The target was a toxin-antitoxin system protein from the Terrabacteria group.

Target sequence: MKIHFAYYNQYKNGIDIAFADNTLLFLSCAEAEKNLHTTPNSQRLIDNLAIDNPLMYAALALDCELQAWADAMDTNWNPY

Starting minibinder: PEYVLILFEDGTLAVYNADTGKLHRFRAKVLAAGPNFIVLEVDPTPVEGWDKEEEEILRRAKRLLQ

Here is the predicted structure of the unmutated complex.
Amino acid sequence: MKIHFAYYNQYKNGIDIAFADNTLLFLSCAEAEKNLHTTPNSQRLIDNLAIDNPLMYAALALDCELQAWADAMDTNWNPY
Amino acid sequence: PEYVLILFEDGTLAVYNADTGKLHRFRAKVLAAGPNFIVLEVDPTPVEGWDKEEEEILRRAKRLLQ
Repeated sequence: MKIHFAYYNQYKNGIDIAFADNTLLFLSCAEAEKNLHTTPNSQRLIDNLAIDNPLMYAALALDCELQAWADAMDTNWNPY
Repeated sequence: PEYVLILFEDGTLAVYNADTGKLHRFRAKVLAAGPNFIVLEVDPTPVEGWDKEEEEILRRAKRLLQ
């Protein structure tokens, strides 16, 4: 089944995810990020991702790829 | 992406992403349930130490996608 939609819930600091079969998940951003190793730059990008693209944030979290995404964002801009 | 979700009696949720082929299992809590819906709170810290069950879960997930 597909994700029907996802939105950032500012009151819980998490993502509410609705699946096409009426399964609803709540995913805490605090819990998803507690073990991440981020820089100030990559943390800002993660915070913006949760707000601006909660579907992508949720997909990355459920695939356990948030760390890899954050690392890639730090290496995509010129380090020199 | 196309997902399969399997909730086990021990309170864990297997999440299979058919687009990436990734399978992870998370602790989950049922917050509410009805005849046509379920609401879960998921701890996105993946559960480890179940890799011998992984092939069976993958087989079930792929069968459910048929």

Every structure and outcome here was inferred from computational predictions, not measured.

The first candidate, H24L with I38A, was predicted to destabilize the complex severely. The binder's H24, on its third strand, had hydrogen-bonded to the backbone of target D63, while I38, on the fourth, had paired with the target's strand and rested against T23. Leucine cannot make that side-chain bond and alanine offers less surface, but no reliable pose emerged to show which mattered.

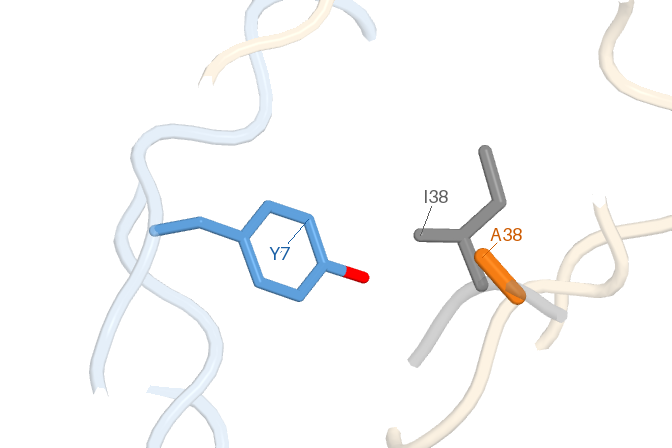
I38A near target Y7, with the old binder overlaid on the new pose, the old side chain in gray, the new in orange and the target in blue. The close-ups each come from a single predicted structure, whose polar contacts are dashed; the text follows the consensus of the predictions, so the two can differ.

Combining V15Q, F26N and V39Y decreased predicted affinity relative to the starting design, still the incumbent. The binder's F26 had covered target L62 and C64, whereas the polar N26 and Q15 found no lasting partners. The new tyrosine reached target F19, T23 and L25 as well as L24, but the binder shifted and lost contacts elsewhere.

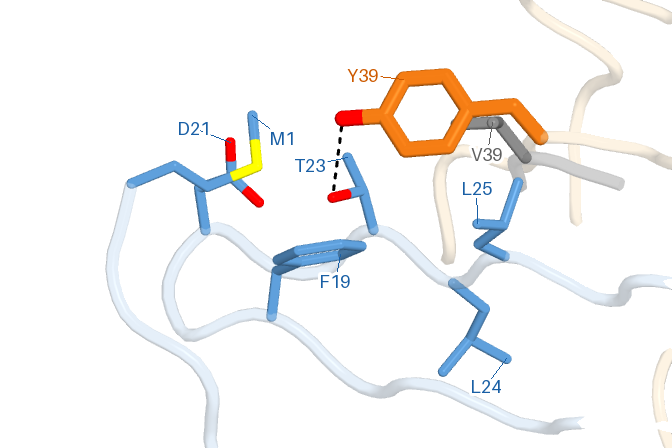
V39Y among target F19, T23, L24 and L25, with the old binder overlaid on the new pose.

F26W, L40F and D43F together scored far below the incumbent. The binder's L40 had lain against target L25 in the middle of the strand pairing, and D43 had sat near the like-charged target E31. Bulky rings may have cost more than removing that repulsion saved, though the pose was too uncertain to tell.

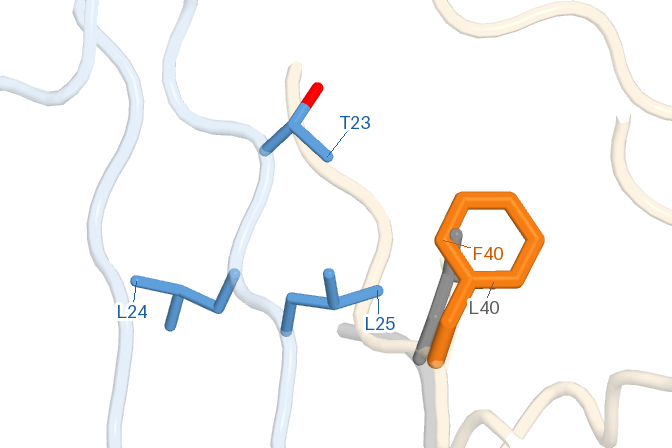
L40F beside target T23, L24 and L25.

H24Y alone sharply reduced predicted binding. The binder could no longer be placed with confidence. Tyrosine is aromatic and can donate a hydrogen bond, but its greater length probably suited the spot beside target D63 and C64 less well than histidine did.

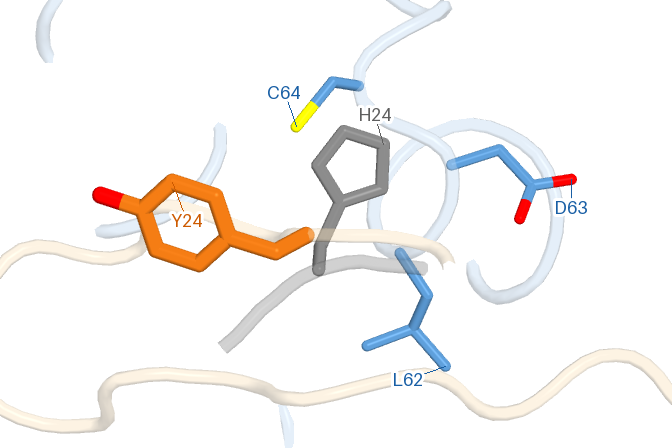
H24Y beside target L62, D63 and C64.

V42I with K52D was predicted to stabilize the complex, and this candidate became the incumbent. Like valine, the binder's I42 leaned on target L25 and paired its backbone with target F26. Position 52, on the binder's helix, had no stable contact before or after. Isoleucine may have filled the space better, but the contacts did not explain the gain.

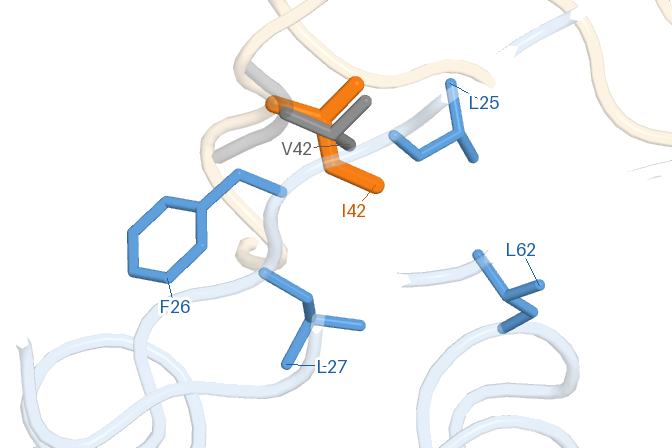
V42I among target L25, F26, L27 and L62.

Predicted affinity fell steeply with Y3Q, N17M and the reversion I42V. On the binder's first strand, Y3 had nestled against target I3 and F19, and on the second, N17 had hydrogen-bonded to target D63. The candidate gave up both the ring and that bonding amide, and yielded no trustworthy pose.

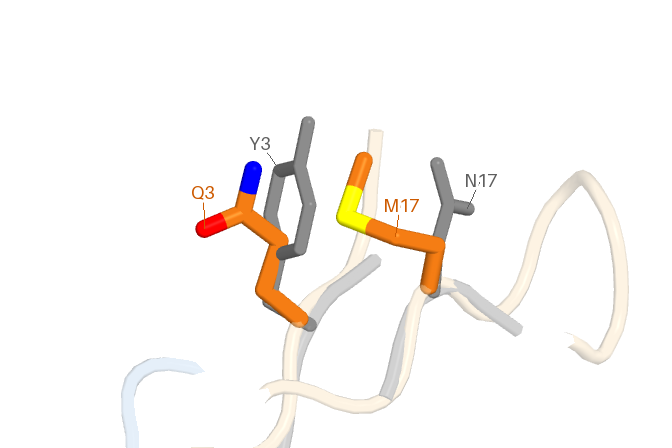
Y3Q and N17M, with the old binder overlaid on the new pose and no target residue near enough to draw.

V15E with I38K scored far below the incumbent. The binder docked differently, with the backbone of K38 bonding to target F26 where I38 had paired with target N22 and L24. E15 lost valine's faint contact with target L62. Charges may have been hard to accommodate at these formerly nonpolar positions.

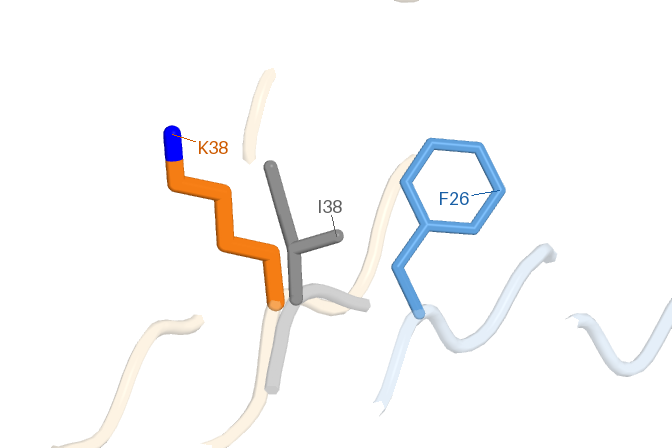
I38K beside target F26, with the old binder overlaid on the new pose.

V15F by itself was predicted to destabilize the complex greatly. Phenylalanine pressed against target L62, which valine had only grazed, but the binder's K22 lost contact with target D63. The ring may have crowded its surroundings, a reminder that closer contact at one position need not help the whole interface.

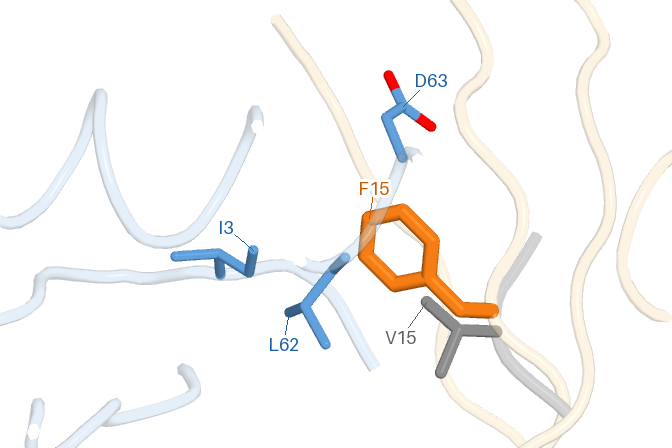
V15F near target I3, L62 and D63.

With E2V and E41D, predicted binding was much reduced. The binder's E2 had hydrogen-bonded to the backbone of target M1, and E41 had lain against target F26. Valine lacks a polar group and aspartate has less reach, but without a dependable pose either explanation remained a guess.

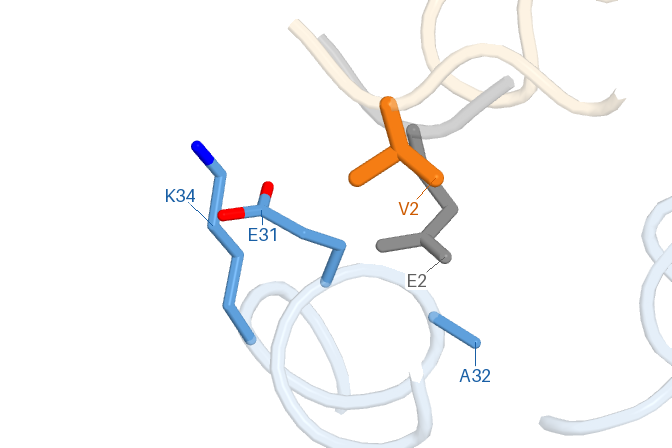
E2V near target E31, A32 and K34, with the old binder overlaid on the new pose.

The single change P44K caused a large decrease in predicted affinity. In the loop after the binder's fourth strand, proline had tucked against target L27, E31 and A32. Lysine left the pose unresolved, suggesting that a compact, rigid residue fitted this corner better than a long, charged one.

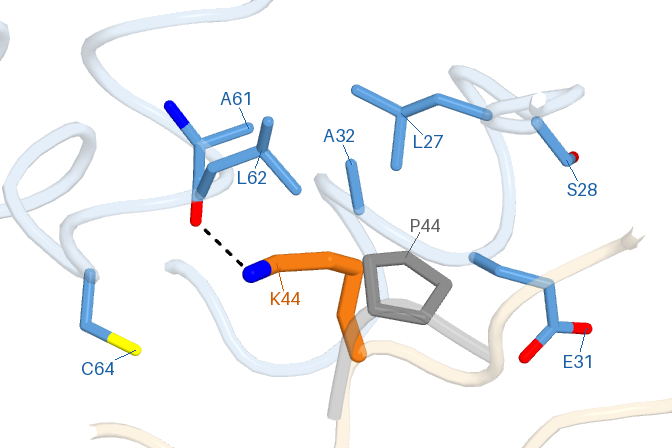
P44K near target L27, E31 and A32.

L13F with N17R also scored far below the incumbent. Both changes enlarged side chains on the binder's second strand, where L13 had touched target L25 and N17 had bonded to target D63. Arginine could in principle pair with that aspartate, but no convincing complex was predicted.

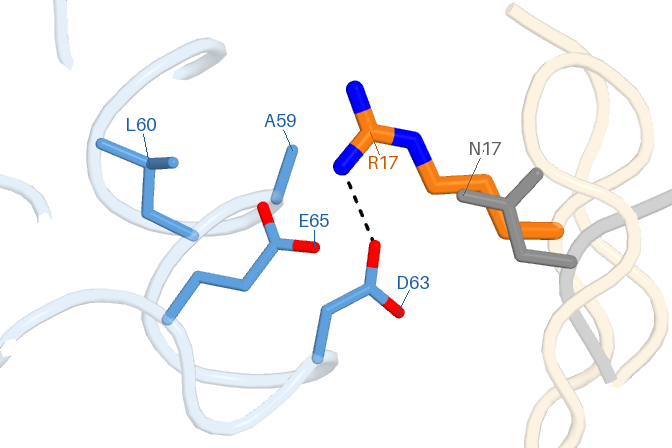
N17R near target A59, L60, D63 and E65.

E41S improved predicted binding and was carried forward. Serine kept the contact with target F26, while the binder's T45 gained a hydrogen bond to target K34 and its L13 eased away from target L25. A small, neutral residue may have let the strand and the following loop settle more comfortably.

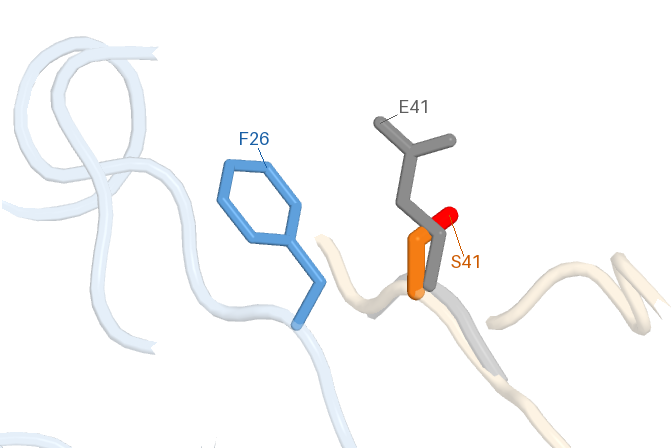
E41S beside target F26.

Together, E2K, L13M and D43L were predicted to destabilize the complex strongly. The binder's M13 regained contact with target L25, but its K2 lost the bond to target M1. L43 rested on target E31 without repulsion, yet gave up the salt bridge that the incumbent's D43 made with target K34. The bond from binder T45 went too, so polar losses may have outweighed the added packing.

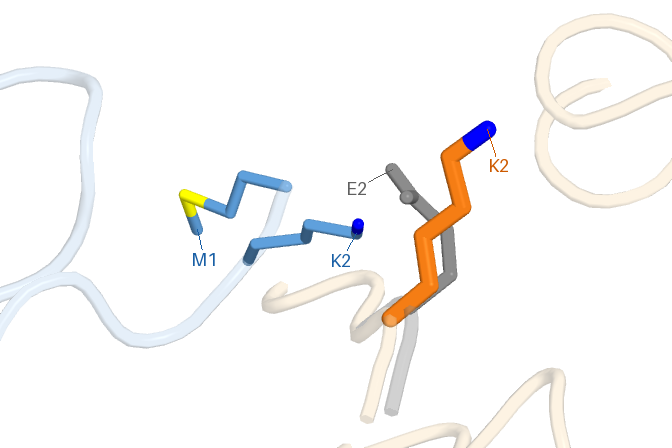
E2K beside target M1 and K2.

V39L with S41D greatly decreased predicted affinity. The binder shifted, leaving L39 only brushing target L24 and D41 without serine's contact with target F26. Both candidates carrying D41 had fared badly, though neither tested it alone.

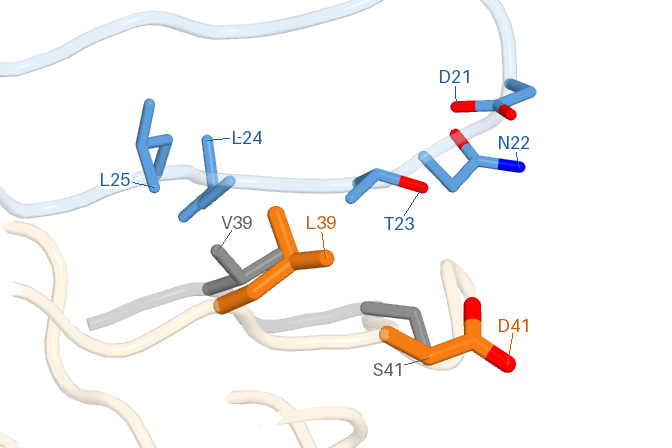
V39L and S41D near target D21 through L25, with the old binder overlaid on the new pose.

P1M, Y3W and T45N together scored above the incumbent and were all kept. The binder's W3 preserved tyrosine's backbone bond to target M1 and its contacts with target I3, F19 and L62, and extended to A59, plausibly covering this hydrophobic patch more fully. N45 hydrogen-bonded to target N35 and the E31 backbone in place of K34, while the new methionine made only glancing contact. The binder's E2 gained a salt bridge to target K2 as its D43 lost the one to K34. No single change could be credited.

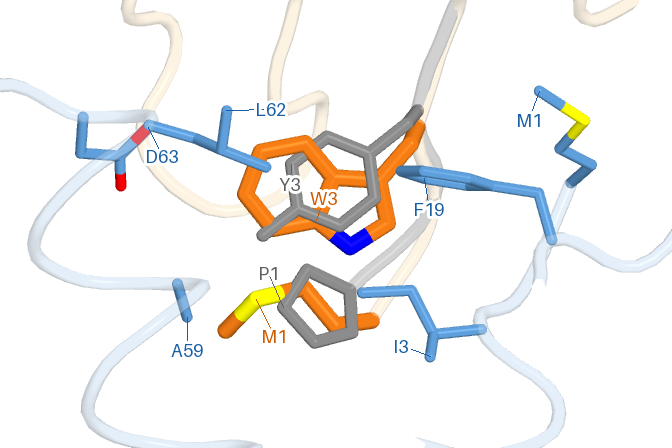
Y3W and P1M near target M1, I3, F19, A59 and L62.

W3R reduced predicted binding. Arginine kept the backbone bond and formed a salt bridge with target D63, but abandoned target I3, F19 and A59, and the binder's T20 and K22 lost their own contacts with D63. Hydrophobic coverage appeared to be worth more here than the new charge pair.

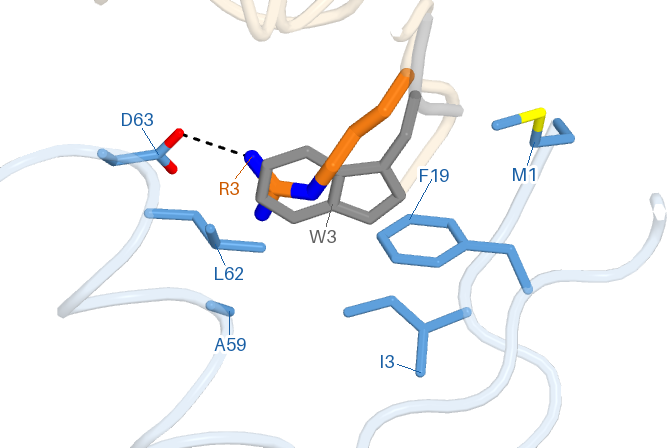
W3R near target I3, F19, A59, L62 and D63.

The best design carried P1M, Y3W, E41S, V42I, T45N and K52D, and scored far above the start with a confidently predicted interface.

Final sequence: MEWVLILFEDGTLAVYNADTGKLHRFRAKVLAAGPNFIVLSIDPNPVEGWDDEEEEILRRAKRLLQ

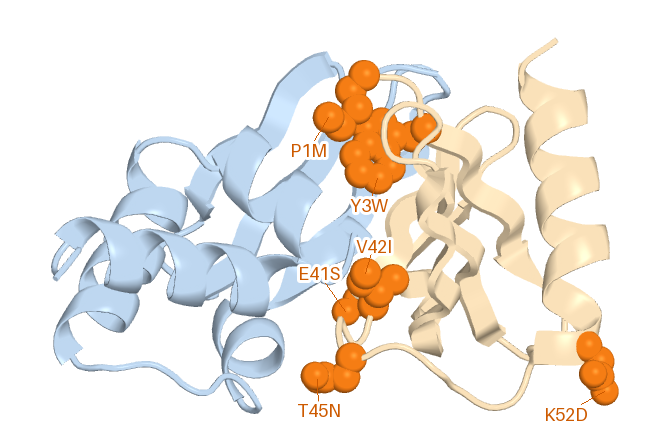
The final complex, with the target pale blue, the binder pale orange and side chains that differ from the start as orange spheres.

For this target, the predictions favored a binder strand that paired through positions 38, 40 and 42 with the target's N22, L24 and F26. It scored best with aliphatic side chains at those positions, valine at 39 and a small, neutral serine at 41. In the following loop, proline at 44 was preferred to lysine, and a polar residue at 45 could bond to the target's E31 to N35 stretch.

Elsewhere, the predictions favored a large aromatic at binder position 3 over target I3, F19, A59 and L62. The best design also kept phenylalanine at 26 against target L62 and C64, glutamate at 2 by the target's N-terminus, and the polar N17, T20, K22 and H24 around target D63. The clearest things to avoid in the binder, each tested alone, were bulky rings at 15 and 24 and long, positively charged side chains at 3 and 44.